The target is a single-stranded DNA-binding protein from Mycobacteroides, and the sequence used may cover only one domain of it.

Target sequence: MPTTLTFIGNLAADPDLRFTPNGTAVAHFTLIDTPRKFDKQTNEFKDGEPIRQRVVVWGDQAENIAETATKGMRLWAIGHLEQRPEFEKDGEKIRPAVELNAEEVGPSLKWATATVTKATRKKAQG

Starting nanobody: QVQLQESGGGLVQAGDSLRLSCTTSGSISSFYALGWFRQAPGEEREFGASIRFDGRTYYADSVKGRFTISRDNAKNTVYLQMNSLKAEDTAVYYCAARWSPNTGPGPIYAYWGQGTQVTVSS

The predicted pose of the binder on its target:
């Protein structure tokens, strides 16, 4: 049973948009969440350790997020965690990072507004 | 019944330019996207470039900066302008089209032309 995750954070760099041989878009990016934690010793809030989550998005949504998002933008992603098998490169064993395979992504409106343009084709007649 | 027909292939020298055309039997503006794929001898067919209904274009890394996809809705034609051609660009080039948005990693292009040969000699 896949592990479902909702992750909300700030985009570390512009999404990396690529295309597979069959023409399917795929985008990779990293979201960063830095929690604020109350410290009873100092009676003030402090930054906790940042949490970084790699995200992969497939298909036209990959194209759409690449057109929408730039470094620093706050995004949410909902999907399932996946980890590719360990492999060997140059004599070293490499454990790939855990990735969030996103079913859906979007901009966070917690501290921002957005203008939405539909990415659907109008039927072309005449 | 949608038919796609490529033209414009041929033998060229490395560094040359070539423009491919693909005409459709139906209205080109009805497709969600059109694209160009290529297949070198002994290789699998691979994505080259696509153009969406809204005009956005996308390219494989191997051709980015050298190839330009465009379309002319009035002529029901999609083009591939290929500049700075290399021997590794030698392939059969296929025009393809899809009606639907892509929601996953699987193959999505439903309509294919018969292909046009491009051969780049050094």
């Amino acid at each position: 049973m896949p592990t479902t995750l909702t992750f909300i954070g700030n985009l570390a760099a512009d999404p990396d948009l690529r295309f597979t041989p069959n023409g399917t878009a795929v985008a990779h990016f990293t979201l960063i969440d830095t929690p604020r934690k109350f410290d009873k010793q100092t009676n003030e809030f402090k930054d906790g350790e940042p949490i970084r989550q790699r995200v992969v998005v497939w298909g036209d949504q990959a194209e759409n997020i690449a057109e929408t998002a730039t470094k620093g933008m706050r995004l949410w992603a909902i999907g399932h965690l996946e980890q590719r098998p360990e492999f060997e490169k140059d004599g070293e064993k490499i454990r790939p990072a855990v990735e969030l395979n996103a079913e859906e992504v979007g901009p966070s409106l917690k501290w921002a507004t957005a203008t939405v343009t539909k990415a659907t084709r109008k039927k072309a007649q005449g | 019944q949608v038919q796609l027909q490529e033209s414009g292939g041929g033998l060229v020298q490395a560094g040359d330019s070539l423009r491919l055309s693909c005409t459709t039997s139906g209205s080109i503006s009805s497709f969600y996207a059109l694209g160009w794929f290529r297949q070198a001898p002994g290789e699998e067919r691979e994505f080259g470039a696509s153009i969406r209904f809204d005009g956005r274009t996308y390219y494989a890394d191997s051709v980015k900066g050298r190839f330009t996809i465009s379309r002319d809705n009035a002529k029901n034609t999609v083009y591939l302008q290929m500049n700075s051609l290399k021997a590794e660009d030698t392939a059969v080039y296929y025009c393809a089209a899809r009606w639907s948005p892509n929601t996953g990693p699987g193959p999505i292009y439903a309509y294919w032309g018969q292909g046009t040969q491009v051969t780049v000699s050094s």

The site spanned the target's strand and loop segment from Leu17 to Ala25, Trp58 and Gly59, a helical stretch from Asp60 to Glu67, and the loop from Ala119 to Arg121. Numbering is sequential along each chain and follows no antibody scheme. All structures and outcomes were computed, and none was measured in an assay. Every swap was made in the binder, and each candidate was built from and compared with the best design so far.

With S29D and F31D in CDR1, predicted affinity was lower. The binder's Ser29 had made no steady contact, and its Phe31 only grazed target Arg121. Acidic side chains might seem suited to a nearby arginine, but the model could not place this candidate reliably, so the cause remained unclear.

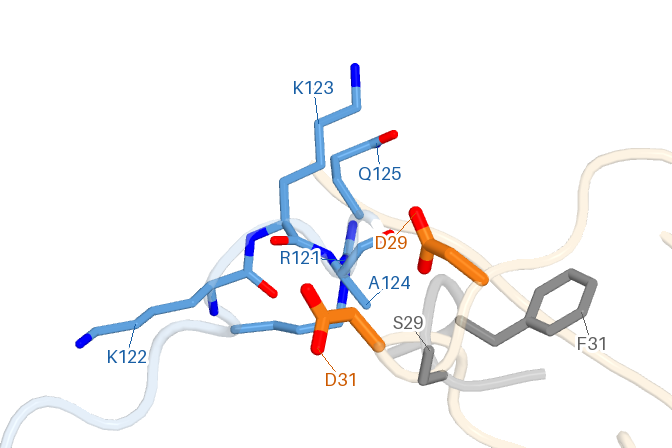
F31D and S29D overlaid on the earlier pose near target Arg121 to Gln125, with old side chains gray, new ones orange and target residues blue. Throughout, dashed lines are the polar contacts of just the one model drawn; the description keeps to bonds found in a majority of the models.

A candidate combining S29I and F31A with R52K in CDR2 was predicted to bind more weakly. Its binding mode was uncertain. The binder's Arg52 had formed a salt bridge with target Glu63 and a hydrogen bond to Asn64. Lysine keeps the charge but offers fewer hydrogen-bonding geometries, which may have mattered, as may the CDR1 swaps.

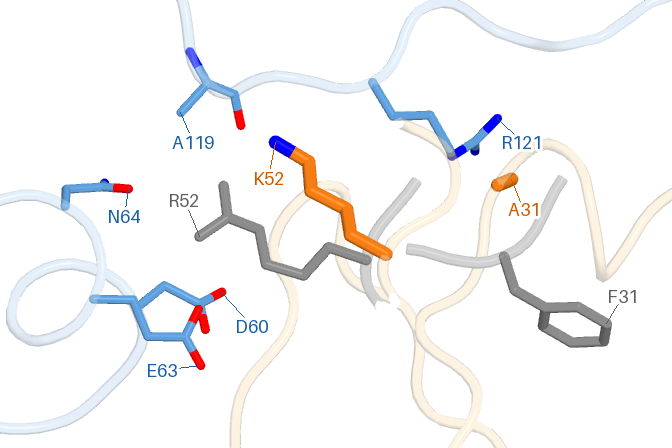
R52K and F31A overlaid on the earlier pose, with target Asp60, Glu63, Asn64, Ala119 and Arg121.

Y32I in CDR1, together with R56I and Y58R in CDR2, sent computed binding down. The binder's Tyr32 had rested against target Asp60 and Arg121, its Arg56 against Glu67, and its Tyr58 against Leu17, Phe19 and Glu63. No dependable complex emerged, but arginine was plausibly a poor substitute for a ring on the hydrophobic Leu17 and Phe19 patch.

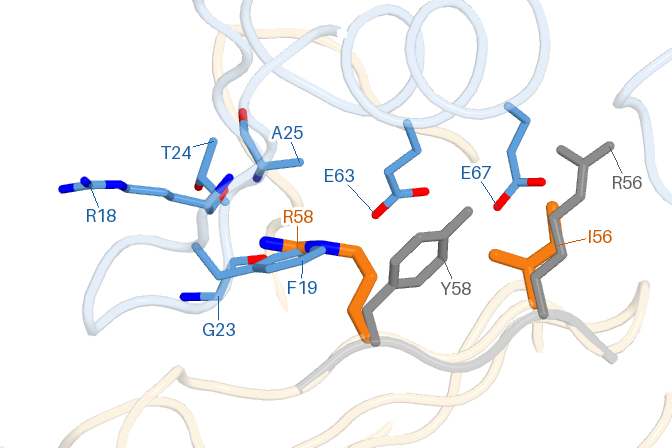
Y58R and R56I overlaid on the earlier pose, with target Phe19, Glu63, Glu67 and nearby residues.

The CDR3 swaps P101E and G104L gave a candidate expected to be a weaker binder. The binder's Pro101 had lightly touched target Asp60, and its Gly104 had brushed Thr24, Trp58 and Gly59. The new arrangement was unresolved, though a glutamate near target Asp60 could have been repelled.

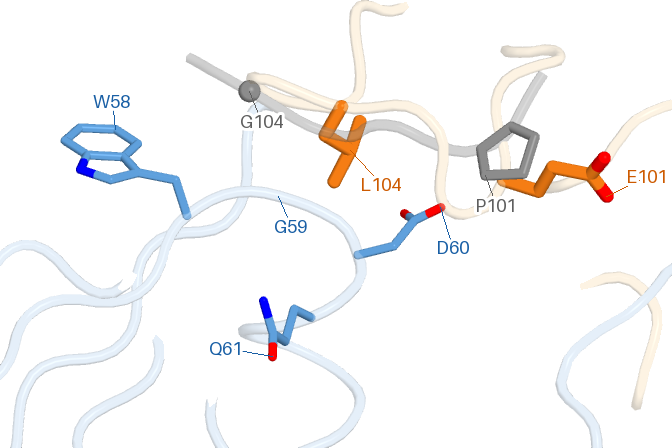
G104L and P101E near target Trp58 to Gln61.

Predicted affinity was lower with S29N, N102G and G104R. The binder's Asn102 had lain against target Gly59 and hydrogen bonded to Asp60 through its backbone. Glycine could have loosened that part of CDR3, but without a trustworthy pose this was conjecture. The starting nanobody remained the best design so far.

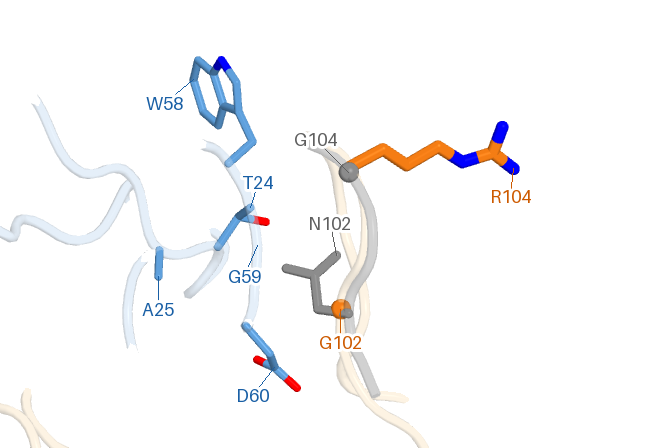
N102G and G104R near target Thr24, Ala25 and Trp58 to Asp60.

F53W in CDR2 and G106D in CDR3 produced a candidate predicted to bind more tightly, and both were carried forward. The binder's Phe53 had packed against target Thr120 and Arg121, and the larger tryptophan also reached Ala119. Binder Asp106 kept glycine's backbone hydrogen bond to target Thr24. Elsewhere, binder Ser29 gained a backbone hydrogen bond to target Arg121, and binder Tyr58 reached Glu67. Broader aromatic coverage was a plausible contributor, though neither swap was tested alone.

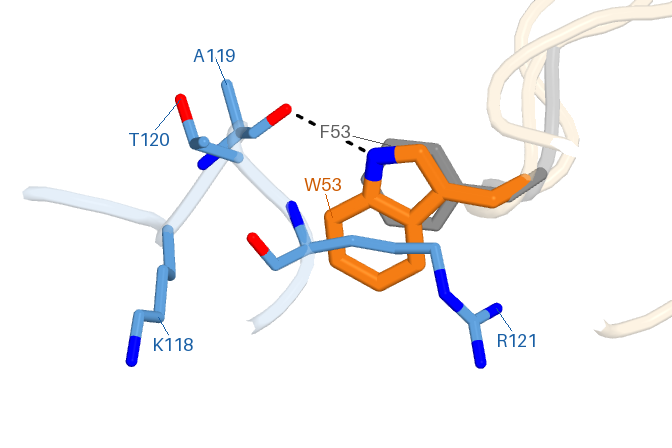
F53W beside target Lys118 to Arg121.

Computed binding went up with W99R, P107N and I108G in CDR3, and this candidate became the best design so far. The binder's Trp99 and Ile108 had lacked steady contacts, and their replacements only brushed the target. Binder Pro107 had leaned on target Asn22, whereas Asn107 made a backbone hydrogen bond to Thr24, and the bond from binder Asp106 was lost. Binder Tyr109 gained a backbone bond with target Asn22. In the framework, Glu44 and Arg45 engaged target Pro21, while Phe47 lost its contacts with Pro21 and Gly23. Removing proline and adding glycine may have let the loop settle differently.

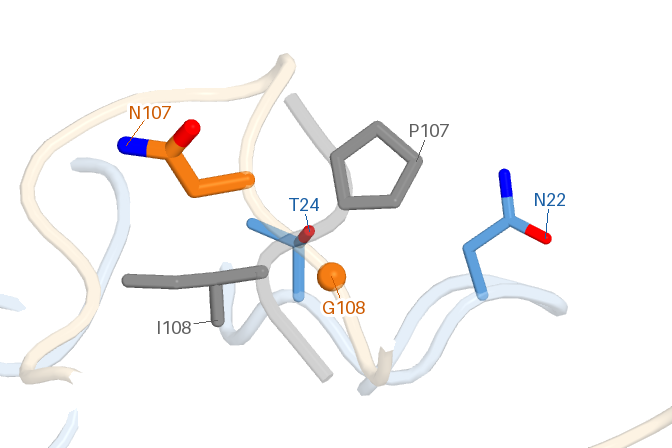
P107N and I108G near target Asn22 and Thr24.

A candidate carrying Y32H, Y58D and R98N was expected to be a much weaker binder. It gave up the binder's Tyr32 against target Arg121, the ring covering Leu17, Phe19 and Glu63, and the salt bridge from binder Arg98 to target Asp60. The model found no convincing placement. Losing a positive charge and adding a negative one beside an acidic helix was a likely liability.

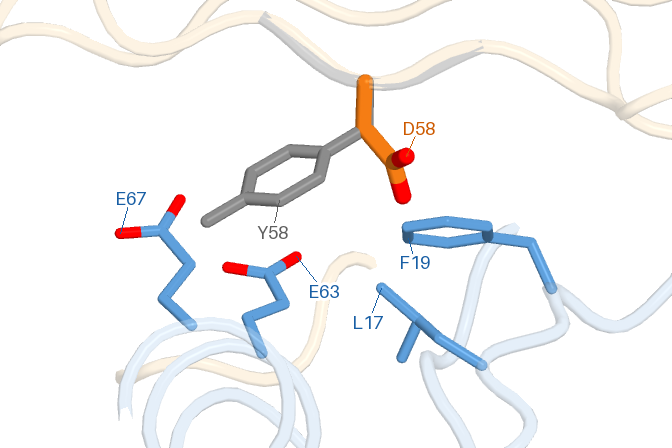
Y58D overlaid on the earlier pose, with target Leu17, Phe19, Glu63 and Glu67.

P101Y and A110L in CDR3 lowered predicted affinity. Where proline had only grazed target Asp60, binder Tyr101 packed against Asp60 and Thr120, and binder position 110 made no steady contact before or after. Binder Tyr32 regained contact with target Asp60, while binder Arg56 lost a hydrogen bond to Asn64. These changes did not clearly explain the decline.

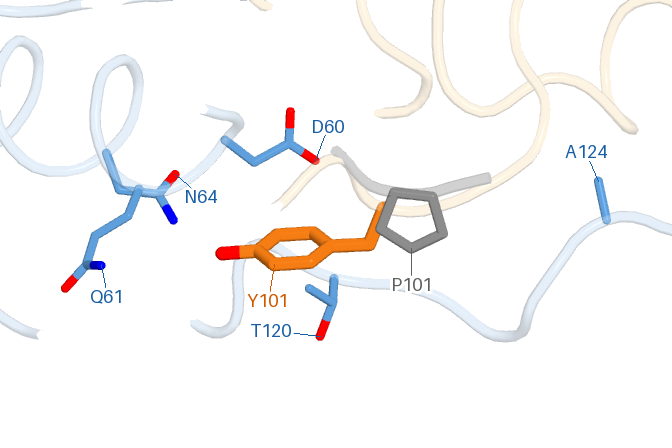
P101Y near target Asp60, Gln61, Asn64 and Thr120.

With A33S, D106Y and N107P, the nanobody was predicted to bind more weakly. Binder position 33 stayed out of steady contact, and Tyr106 only skimmed target Asn22 and Thr24. Proline, which has no backbone NH, did not keep the bond from binder Asn107 to target Thr24. That loss may have outweighed gains elsewhere, including a bond from binder Asn102 to the same threonine.

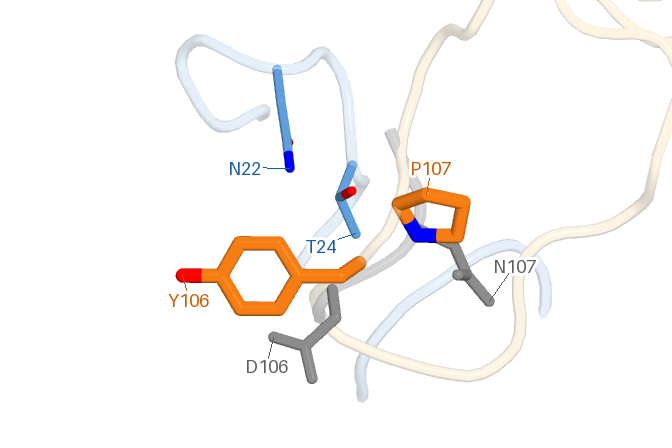
N107P and D106Y near target Asn22 and Thr24.

S100E, P101Y and A110L together raised predicted affinity, and all were kept. Binder Tyr101 now lay against target Asp60, Ala119 and Thr120 and hydrogen bonded to Asn64. Binder Pro105 gained a backbone bond with target Gly59, Asn107 bonded to the backbone of target Ala25, and Ser30 bonded to target Arg121, although binder Arg52 and Arg56 each lost a hydrogen bond. Only S100E distinguished this candidate from the earlier one with P101Y and A110L, so it made the difference in this setting. Binder Glu100 had no steady target contact, suggesting an indirect effect, perhaps on loop shape.

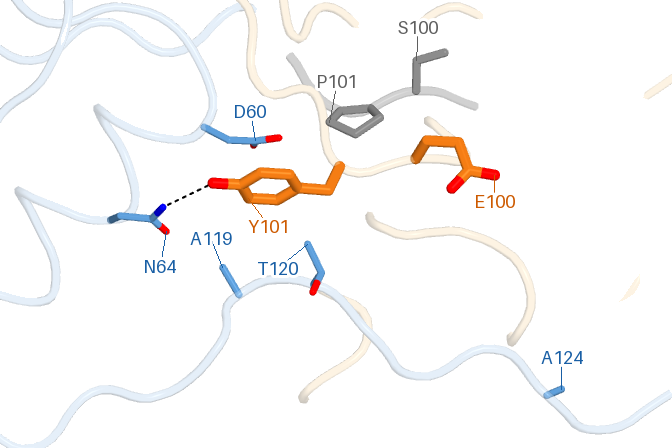
P101Y and S100E near target Asp60, Asn64, Ala119 and Thr120.

Computed binding fell sharply with S29T, R56H and Y109G. The binder's Ser29 had bonded to target Arg121 through its backbone, and its Arg56 had formed a salt bridge with Glu67. Binder Tyr109 had covered target Gly23 and shared a backbone bond with Asn22. The pose was unreliable, but a mostly neutral histidine would probably weaken the salt bridge, and glycine offers no side chain for packing.

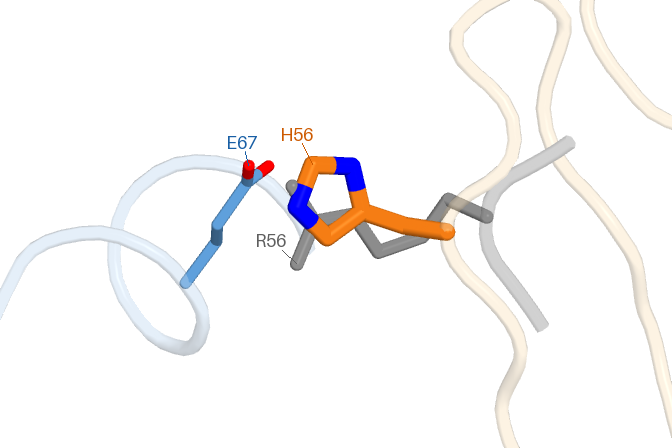
R56H beside target Glu67.

F31Y, R56H and N107S gave a candidate predicted to bind far more weakly. Again no credible complex was obtained. Binder Phe31 had made a backbone bond to target Arg121, and binder Asn107 had linked target Ala25, Asp60 and Glu63 through hydrogen bonds, a span serine may be too short to cover. R56H recurred here but was never tested alone.

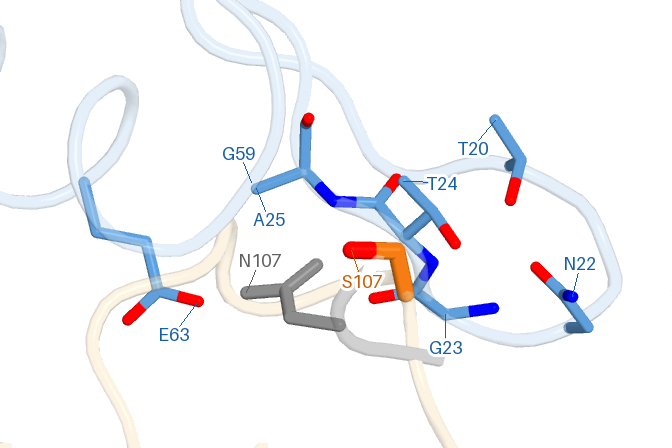
N107S overlaid on the earlier pose, with target Thr24, Ala25, Gly59, Glu63 and nearby residues.

The candidate with Y58W, N102S and G104E was expected to be a stronger binder and became the best design so far. The binder's new Trp58 retained tyrosine's contacts with target Leu17, Phe19 and Glu63, extended to Ala66 and Glu67, and hydrogen bonded to Glu63. Binder Ser102 preserved the backbone bond to target Asp60, while Glu104, like the glycine before it, made only slight contact. The indole's broad face and NH donor offered the likeliest explanation, although the swaps were not separated.

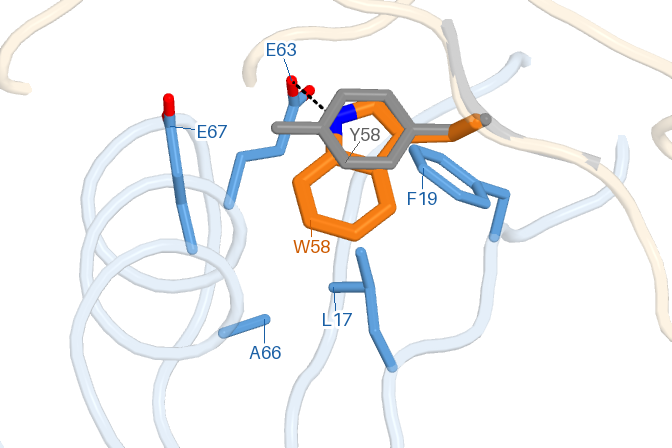
Y58W beside target Leu17, Phe19, Glu63, Ala66 and Glu67.

Predicted affinity was much lower with P105I and Y109D in CDR3. The binder's Pro105 had packed against target Trp58 and shared a backbone bond with Gly59, and its Tyr109 had engaged Asn22 and Gly23. The new binding mode could not be determined, but losing proline's rigidity or tyrosine's ring could have unsettled the loop.

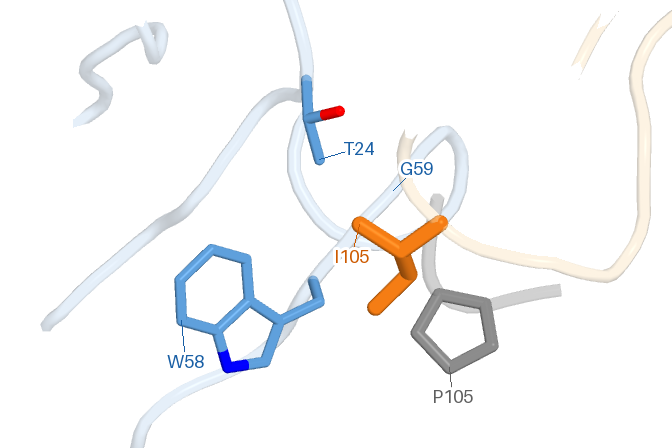
P105I overlaid on the earlier pose, with target Thr24, Trp58 and Gly59.

S29P, Y101S and P105K sent computed binding down. Binder Pro29 kept the backbone bond to target Arg121. Binder Lys105 still touched target Trp58 and added a hydrogen bond to target Asn101 and a salt bridge with target Glu103, but lost the bond to Gly59. Binder Ser101 merely brushed target Asp60, giving up tyrosine's contacts with Asn64, Ala119 and Thr120. Binder Trp58 also lost its bond to target Glu63, and binder Phe37 its packing against Asn22. The new polar contacts apparently did not compensate.

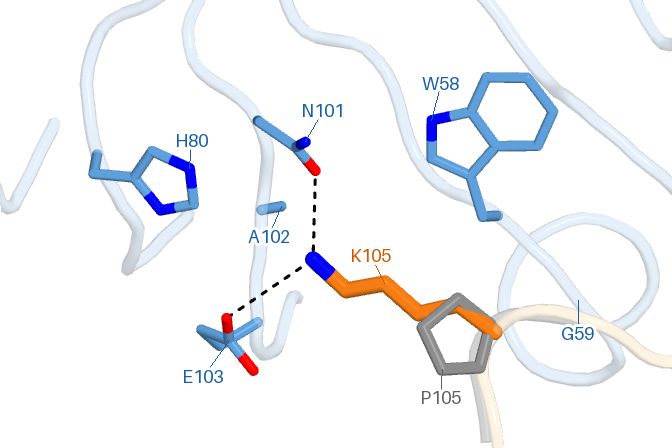
P105K near target Trp58, Gly59, Asn101 and Glu103.

With F31Y, Y101D and Y109F, the nanobody was expected to be a far weaker binder. Y101D replaced the ring bridging the target's helix and its Ala119 loop with a short acid that target Asp60 might repel. The other swaps added or removed a hydroxyl at binder positions bonded through the backbone to target Arg121 and Asn22. The pose was too uncertain to apportion the loss.

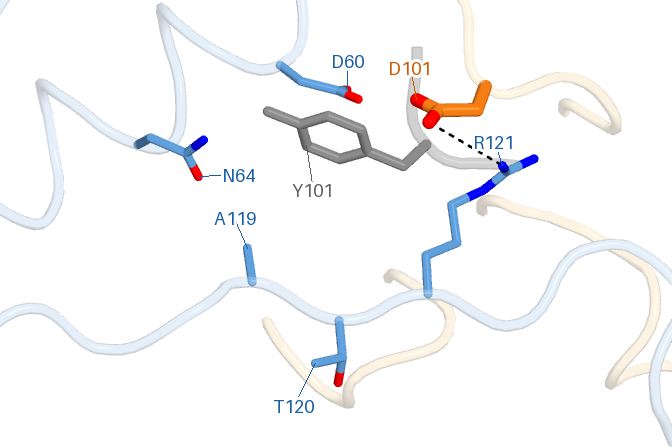
Y101D near target Asp60, Asn64 and Ala119 to Arg121.

The best design overall carried F53W, Y58W, W99R, S100E, P101Y, N102S, G104E, G106D, P107N, I108G and A110L. It was predicted to bind far more tightly than the starting nanobody, with a confidently modelled interface.

Final sequence: QVQLQESGGGLVQAGDSLRLSCTTSGSISSFYALGWFRQAPGEEREFGASIRWDGRTWYADSVKGRFTISRDNAKNTVYLQMNSLKAEDTAVYYCAARREYSTEPDNGYLYWGQGTQVTVSS

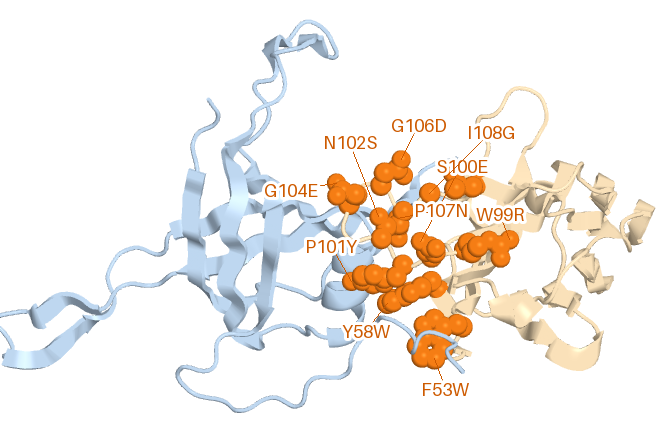
The whole final complex, with the target pale blue, the binder pale orange and side chains that differ from the start as orange spheres.

For this target, the predictions favored large aromatic side chains at binder positions 53, 58 and 101. Tryptophan at 53 lay against target Arg121, and tryptophan at 58 covered target Leu17, Phe19 and the adjoining helix. Tyrosine at 101, when accompanied by binder Glu100, joined target Asp60 and Asn64 to Ala119 and Thr120. The acidic helix was matched by binder Arg98, paired with target Asp60 and Glu63, and binder Arg52, finally paired with Glu67. In CDR3, the favored residues were a rigid Pro105 against target Trp58, a hydrogen-bonding Asn107 between target Ala25 and the helix, and an aromatic Tyr109 over target Gly23. The backbone of binder residues 29 to 31 held target Arg121, while framework residues cradled target Phe19 and Pro21 to Gly23.

The predictions disfavored charged residues at binder position 58, small or acidic ones at 101, and replacement of Arg52, Arg56, Arg98, Pro105, Asn107 or Tyr109, although Arg56 was not among the final design's contacts. Because every candidate carried several swaps, these preferences rest mostly on combinations and are less certain for any single position.